The surface this nanobody covers is mostly helical, a patch of exposed leucine and phenylalanine side chains with polar and charged residues among and around them. It belongs to a leucine-rich repeat domain-containing protein from Nostocales, and the sequence shown may be a single domain. Every structure and binding outcome here comes from computational prediction, not experiment.

Target: MTEAELLQVIEKAARDGVTKLDLRFNQLSSLPAEIGQLTNLKILRLRGNPLPIPPEILDRPKPGDVKKILNFYFLLQ

Starting nanobody: QVQLQESGGGLVQAGESLRLSCAASGGTISNYVMGWFRQAPGKEREFVASIFAGDGGTYAMDFVKGRFTISRDNSKNTLYLQMNSLKPEDTAVYYCAAQGEISSRGYIRWKTYWGQGTQVTVSS

Structure prediction before any mutation:
Amino acid sequence: MTEAELLQVIEKAARDGVTKLDLRFNQLSSLPAEIGQLTNLKILRLRGNPLPIPPEILDRPKPGDVKKILNFYFLLQ
Amino acid sequence: QVQLQESGGGLVQAGESLRLSCAASGGTISNYVMGWFRQAPGKEREFVASIFAGDGGTYAMDFVKGRFTISRDNSKNTLYLQMNSLKPEDTAVYYCAAQGEISSRGYIRWKTYWGQGTQVTVSS
Repeated sequence: MTEAELLQVIEKAARDGVTKLDLRFNQLSSLPAEIGQLTNLKILRLRGNPLPIPPEILDRPKPGDVKKILNFYFLLQ
Repeated sequence: QVQLQESGGGLVQAGESLRLSCAASGGTISNYVMGWFRQAPGKEREFVASIFAGDGGTYAMDFVKGRFTISRDNSKNTLYLQMNSLKPEDTAVYYCAAQGEISSRGYIRWKTYWGQGTQVTVSS
């Protein structure tokens, strides 16, 4: 998935007020700050992407883990 | 706006221990992802360990795993890094960091707050 494709996915998800977003196995090496538009998000699946996030944090996400995942990711940026 | 002050650095011999402290004000540390970073001369700043907001789950990089322990004391609003079995390659300025989110009209933005650093020097 390209960065432009990911931005389009994020914009549509924001308009639709989605609570779950599955981005697993998309060859993502980064997350755009625009992911902050997803204020209703409860579940974020990122497993199988080359992100600087330990896999154990990405496996089996629970409601509330979105904040932990994104705050951790952006801390490292 | 949270403010961070590190302390506890110094000069030690290889194999010895140090405990770093990071006192926070202007915000409650349990609401942030807290982390320790380090920067040796001529190197990029590198992540060492973090403790998550809320329940306080921890993560440490493999190069310090088993030797360094991150913790926090919420009653003192203070983050700690216990450094055991220190090696000369652990010599660096150690930085405390707090990562939070700022909401602005339904848009989430991330903000990192940094301390000024404390020097750790490990001699062989």

Residues are numbered sequentially along each chain, not by an antibody scheme. At the start, the binder's framework and CDR2 loop cover target Phe72, Leu75 and Leu76, while CDR3 reaches across target Asn71 toward Gly36. Each mutant is built from the best binder so far, called the reference, and compared with it.

## Mutant 1: positions 33 and 107

In simulations of the complex, the mutant with methionine in place of Val33 and arginine in place of Tyr107 is predicted to bind more favorably than the starting design. In CDR1, valine reaches only target Asn71, whereas the longer methionine also lies against Phe72 and Leu75. In CDR3, arginine keeps tyrosine's contact with target Gln37 and adds a hydrogen bond to the backbone of target Ala33. Either mutation could be responsible, and both enter the reference.

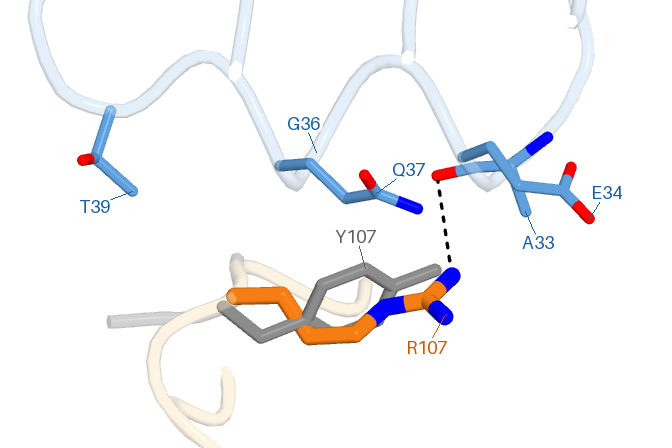
Arginine (orange) in place of Tyr107 (gray), with target residues including Ala33 and Gln37 in blue. Throughout, dashed lines are the polar contacts of just the one model drawn; the text follows the consensus of the predictions, so the two can differ.

## Mutant 2: positions 99 and 107

With aspartate in place of Gln99 and tyrosine in place of Arg107, the nanobody seems in prediction to bind far less strongly than the reference. Gln99 in CDR3 rests against target Asn71 and Leu75, where a partly buried charge could be costly. The mutant cannot be placed reliably on the target, so this remains a guess, and both mutations are dropped.

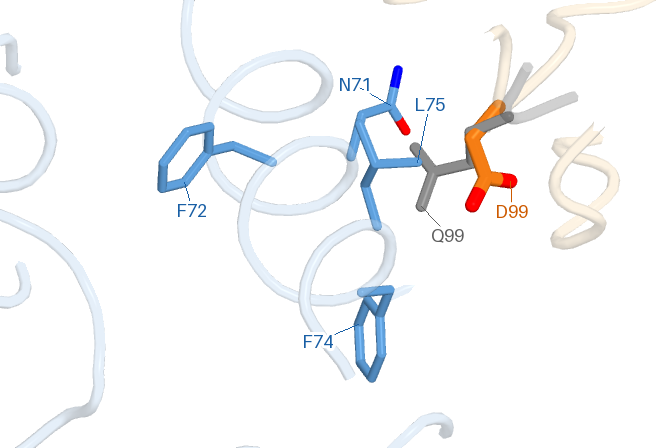
Aspartate in place of Gln99, with target Asn71, Phe72, Phe74 and Leu75.

## Mutant 3: positions 101 and 107

Carrying arginine in place of Glu101 and lysine in place of Arg107, the nanobody is predicted to be a much weaker binder. Glu101 in CDR3 forms a salt bridge with target Lys67 and a hydrogen bond to Asn71. Arginine would plausibly repel that lysine, but no dependable arrangement emerges and the second mutation may contribute. The reference stands.

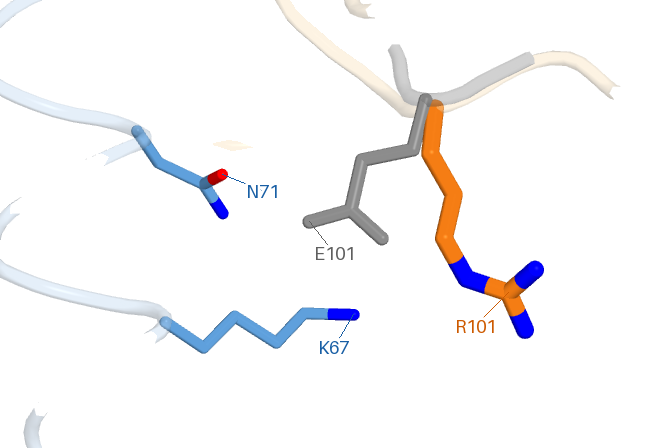
Arginine in place of Glu101, overlaid on the reference pose beside target Lys67 and Asn71.

## Mutant 4: position 99

Putting leucine in place of Gln99 is expected to make binding far weaker. Leucine is similar in size but lacks the amide, which may matter beside target Asn71 in this reference. The modelled complex is too uncertain to show a cause, and glutamine stays.

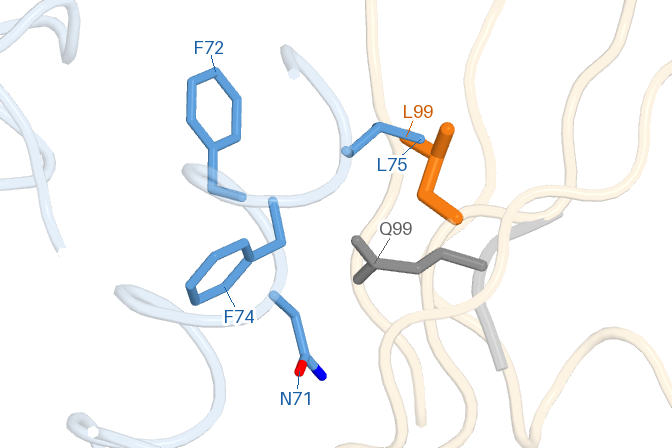
Leucine in place of Gln99, overlaid on the reference pose near target Asn71, Phe74 and Leu75.

## Mutant 5: position 101

In simulations, the mutant with tyrosine in place of Glu101 is predicted to bind less favorably than the reference. The neutral ring only grazes target Lys67, and both the salt bridge and the hydrogen bond to target Asn71 disappear. A contact gained between binder Phe52 and target Ile57 apparently cannot compensate, so glutamate is retained.

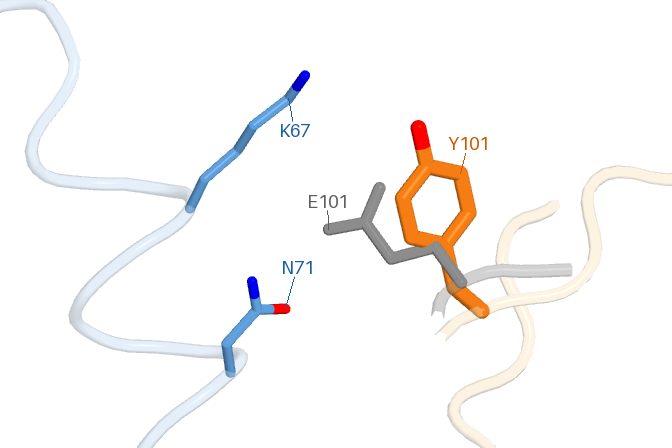
Tyrosine in place of Glu101, with target Lys67 and Asn71.

## Mutant 6: positions 50 and 99

With asparagine in place of Ser50 and isoleucine in place of Gln99, the modelled nanobody seems to bind far less strongly. Ser50 in CDR2 sits at the edge of target Phe72 and Leu75. A larger polar group may suit those greasy neighbors poorly, and branched isoleucine may fit awkwardly at 99, but there is no trustworthy structure to check. Neither is kept.

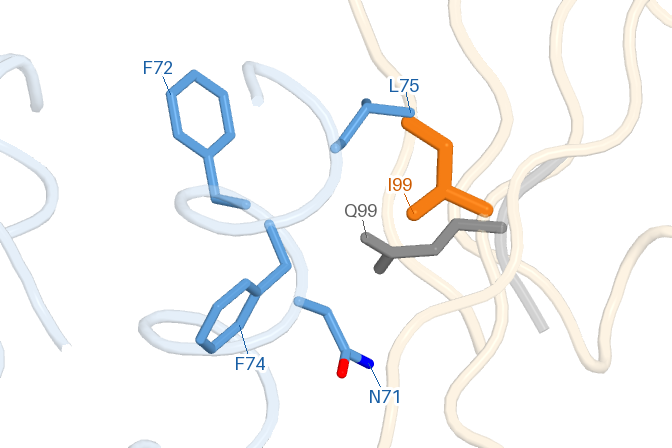
Isoleucine in place of Gln99, overlaid on the reference pose near target Asn71, Phe74 and Leu75.

## Mutant 7: position 57

Carrying glutamate in place of Gly57, the nanobody is predicted to be a much stronger binder than the reference. Glycine at this CDR2 position makes no lasting contact, while glutamate forms salt bridges with target Arg60 and Lys68. Binder Asp55 already pairs with that lysine, so the loop now meets a basic patch with an acidic one, which likely explains the gain. Binder Phe52 also regains target Ile57. This mutant becomes the reference.

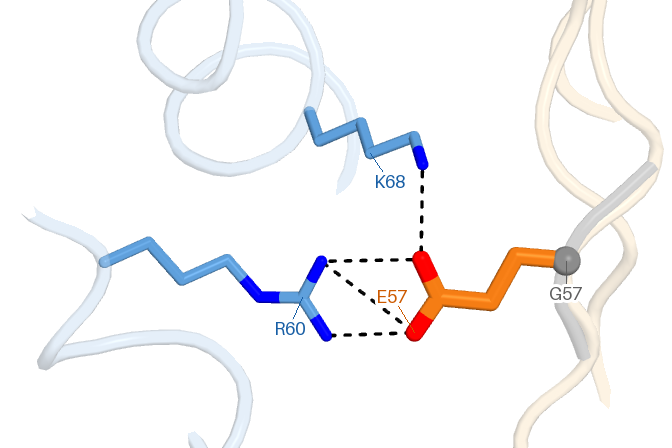
Glutamate in place of Gly57, with target Arg60 and Lys68.

## Mutant 8: positions 99, 103 and 106

In simulations, the mutant with leucine in place of Gln99, arginine in place of Ser103 and aspartate in place of Gly106 is computed to bind more favorably than the reference. Leucine keeps the packing that glutamine now has against target Asn71, Phe74 and Leu75, but gives up a hydrogen bond to the Phe74 backbone. Binder Arg103 finds no steady partner, Asp106 only brushes target Gln37 and Thr39, and binder Arg107 loses its hydrogen bond.

These contacts do not explain the gain. Leucine alone fares badly in mutant 4, so its effect seems to depend on context, perhaps Glu57 or the accompanying mutations. All three are carried forward.

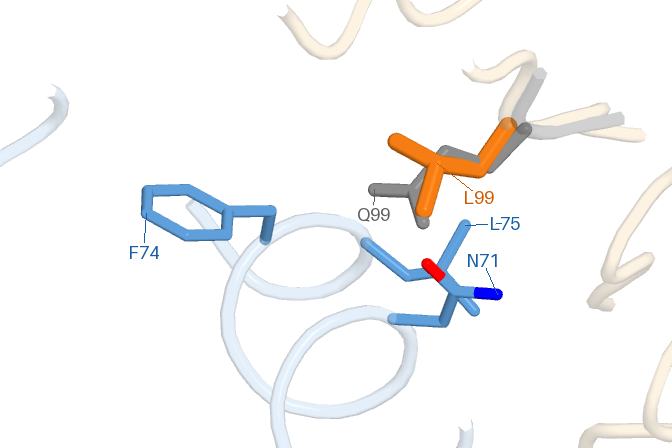
Leucine in place of Gln99, with target Asn71, Phe74 and Leu75.

## Mutant 9: positions 52 and 99

Adding tyrosine in place of Phe52 and proline in place of Leu99 is expected to make binding far weaker. Phe52 touches target Ile57, Lys68 and Phe72, but tyrosine keeps only Lys68, perhaps because its hydroxyl is unwelcome there. Proline loses target Phe74 and may distort CDR3, since binder Glu101 loses its salt bridge and hydrogen bond. Both mutations are discarded.

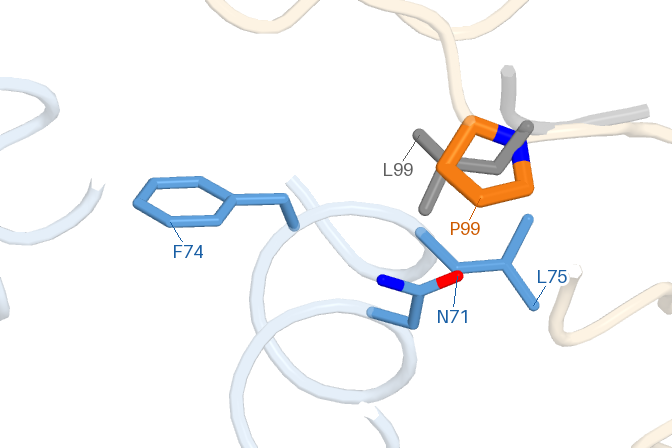
Proline in place of Leu99, with target Asn71, Phe74 and Leu75.

## Mutant 10: position 110

With valine in place of Trp110, the nanobody seems in prediction to bind less strongly. This CDR3 tryptophan spans target Ile35, Gly36, Leu70 and Phe74 and hydrogen bonds to Asn71, whereas valine reaches only Phe74. The backbone hydrogen bond between binder Ile108 and target Gly36 also goes, suggesting that the large ring helps position the loop. Tryptophan stays.

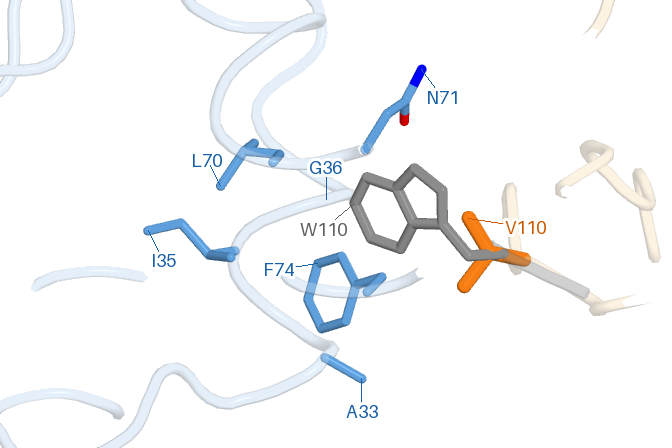
Valine in place of Trp110, with target Ile35, Gly36, Leu70, Asn71 and Phe74.

## Mutant 11: positions 52, 106 and 108

Carrying asparagine in place of Phe52, glycine in place of Asp106 and leucine in place of Ile108, the nanobody is computed to be a much weaker binder. Small, polar asparagine loses target Ile57 and Phe72 and hardly reaches Lys68. Leucine touches target Gly36 without the backbone hydrogen bond, while glycine forfeits only glancing contacts. The first two losses are likelier causes, though neither is isolated. The reference is unchanged.

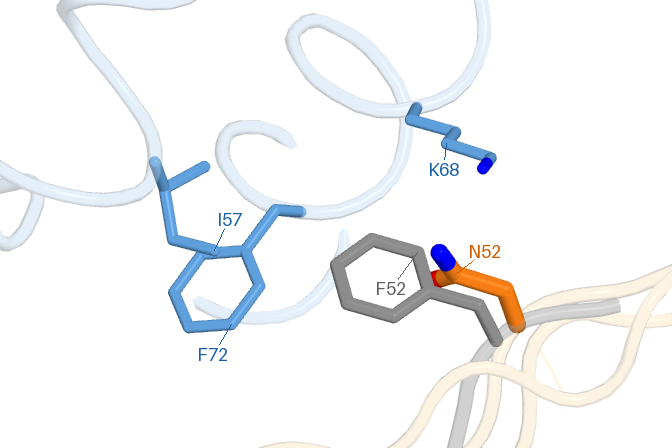
Asparagine in place of Phe52, with target Ile57, Lys68 and Phe72.

## Mutant 12: position 99

Putting tryptophan in place of Leu99 is predicted to weaken binding greatly. Despite its size, the ring loses target Phe74, keeping Asn71 and Leu75. Binder Glu101 loses its hydrogen bond and Trp110 its contact with target Ile35, as though the bulk displaces its neighbors. Leucine remains.

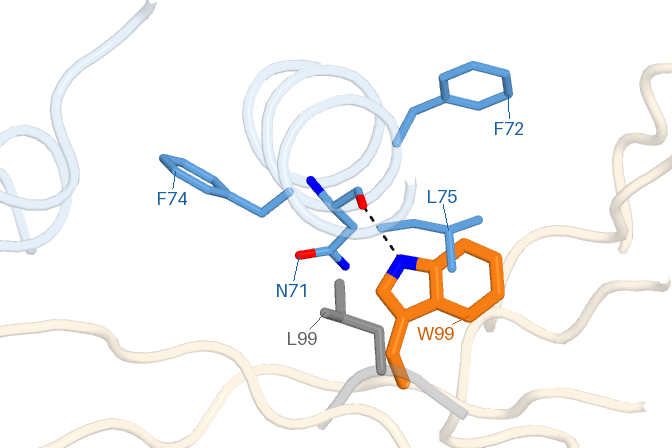
Tryptophan in place of Leu99, with target Asn71, Phe72, Phe74 and Leu75.

## Mutant 13: position 55

In simulations, the mutant with asparagine in place of Asp55 is predicted to bind far less favorably than the reference. The salt bridge with target Lys68 vanishes, leaving asparagine without a stable contact, and binder Phe52 slips off target Ile57. Because the two side chains have nearly the same shape, the charge is probably what matters. Aspartate is kept.

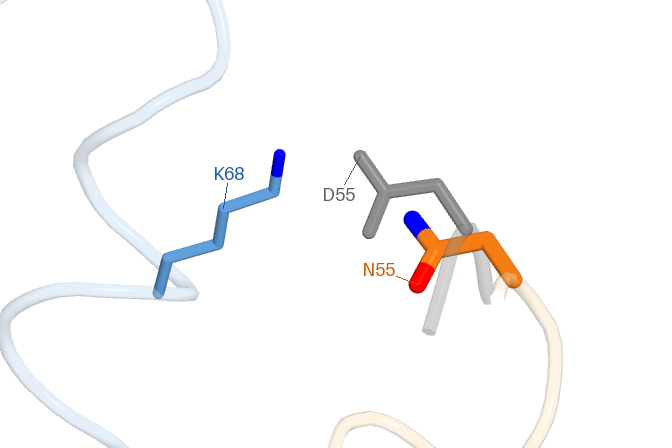
Asparagine in place of Asp55, with target Lys68.

## Mutant 14: positions 59 and 106

With phenylalanine in place of Tyr59 and alanine in place of Asp106, the modelled nanobody seems to bind about as strongly as the reference. The CDR2 ring still lies against target Pro54, Glu56 and Phe72, and adds target Ile57. Alanine, like aspartate, merely skims target Gln37 and Thr39. Neither the hydroxyl nor the acid appears essential, but the reference stands.

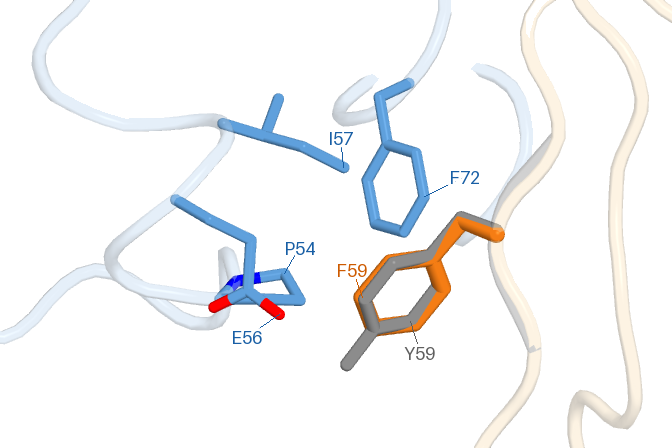
Phenylalanine in place of Tyr59, with target Pro54, Glu56, Ile57 and Phe72.

## Mutant 15: positions 33, 105 and 108

Carrying leucine in place of Met33, glycine in place of Arg105 and valine in place of Ile108, the nanobody is predicted to bind much as the reference does. Leucine covers target Asn71, Phe72 and Leu75 just as methionine does, and valine preserves the backbone hydrogen bond to target Gly36. Position 105 has no persistent contact either way. None of the mutations is adopted.

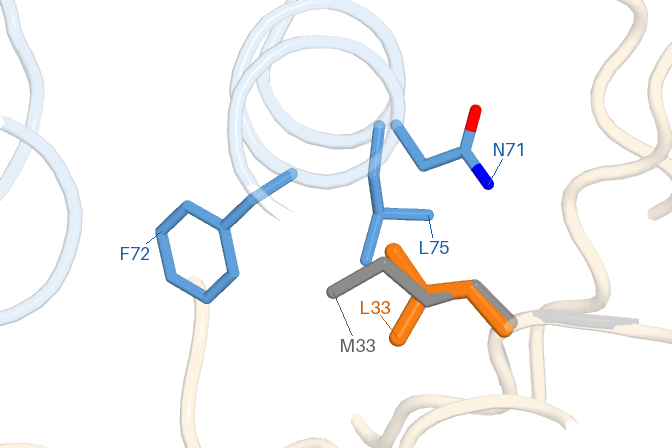
Leucine in place of Met33, with target Asn71, Phe72 and Leu75.

## Mutant 16: positions 50 and 108

Adding tyrosine in place of Ser50 and histidine in place of Ile108 is expected to make binding far weaker. Tyrosine gains packing against target Ile57 and Phe72, but binder Tyr59 loses Phe72, suggesting that the rings compete for space. Histidine touches target Gly36 but lacks the backbone hydrogen bond. Either could be at fault, and both are dropped.

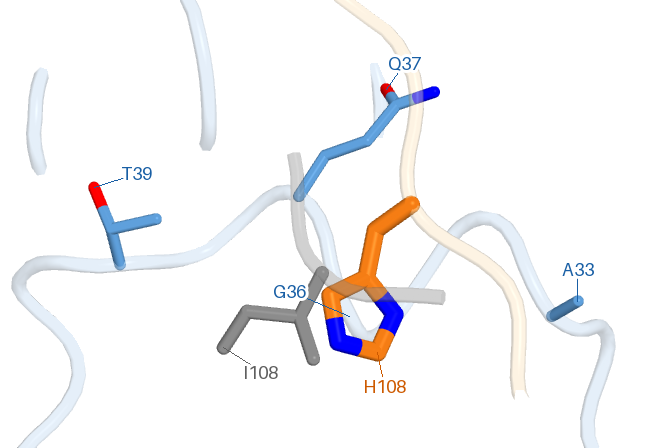
Histidine in place of Ile108, with target Ala33, Gly36, Gln37 and Thr39.

## Mutant 17: position 59

In simulations, the mutant with only phenylalanine in place of Tyr59 is computed to bind about as favorably as the reference. The ring again keeps its contacts and adds target Ile57, so an extra contact need not bring a gain. The hydroxyl appears dispensable, though tyrosine stays.

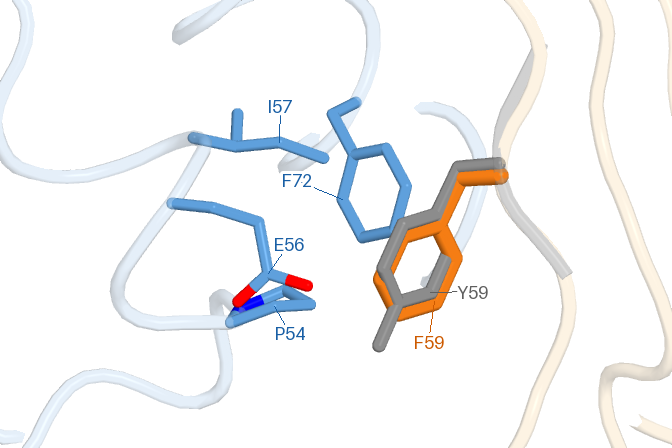
Phenylalanine in place of Tyr59, beside target Pro54, Glu56, Ile57 and Phe72.

## What the predictions favor

The best design is mutant 8, predicted to bind far more strongly than the start. It carries the new residues Met33, Glu57, Leu99, Arg103, Asp106 and Arg107.

Final nanobody: QVQLQESGGGLVQAGESLRLSCAASGGTISNYMMGWFRQAPGKEREFVASIFAGDGETYAMDFVKGRFTISRDNSKNTLYLQMNSLKPEDTAVYYCAALGEIRSRDRIRWKTYWGQGTQVTVSS

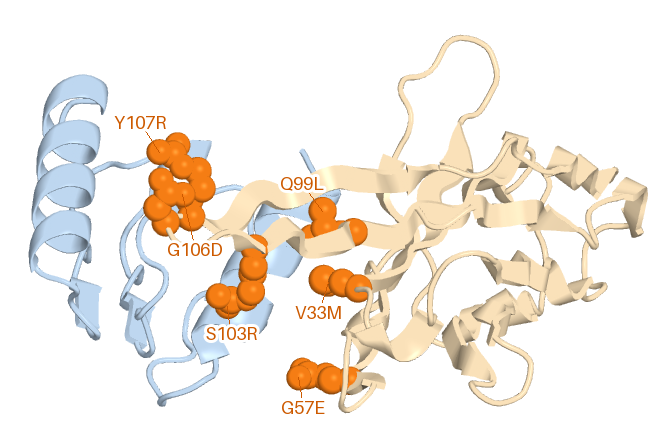
The final complex, with the target in pale blue, the binder in pale orange and side chains that differ from the start as orange spheres.

The predictions favor acids facing the target's basic residues: binder Asp55 and Glu57 at target Lys68, Glu57 also at target Arg60, and binder Glu101 at target Lys67. Around target Phe72 and Leu75, they favor a nonpolar binder surface made of framework Phe37 and Phe47, methionine or leucine at 33, phenylalanine at 52, and tyrosine or phenylalanine at 59. In CDR3, they favor tryptophan at 110 and accept isoleucine or valine at 108, both of which preserve the backbone hydrogen bond to target Gly36.

They disfavor removing the charge at binder position 55 or 101, or shrinking 110 to valine. Larger residues at 50 also look risky, though they are tested only in combination. Position 99 calls for particular care: glutamine or leucine serves depending on the rest of the binder, while every mutant with aspartate, isoleucine, proline or tryptophan there is predicted to bind far more weakly.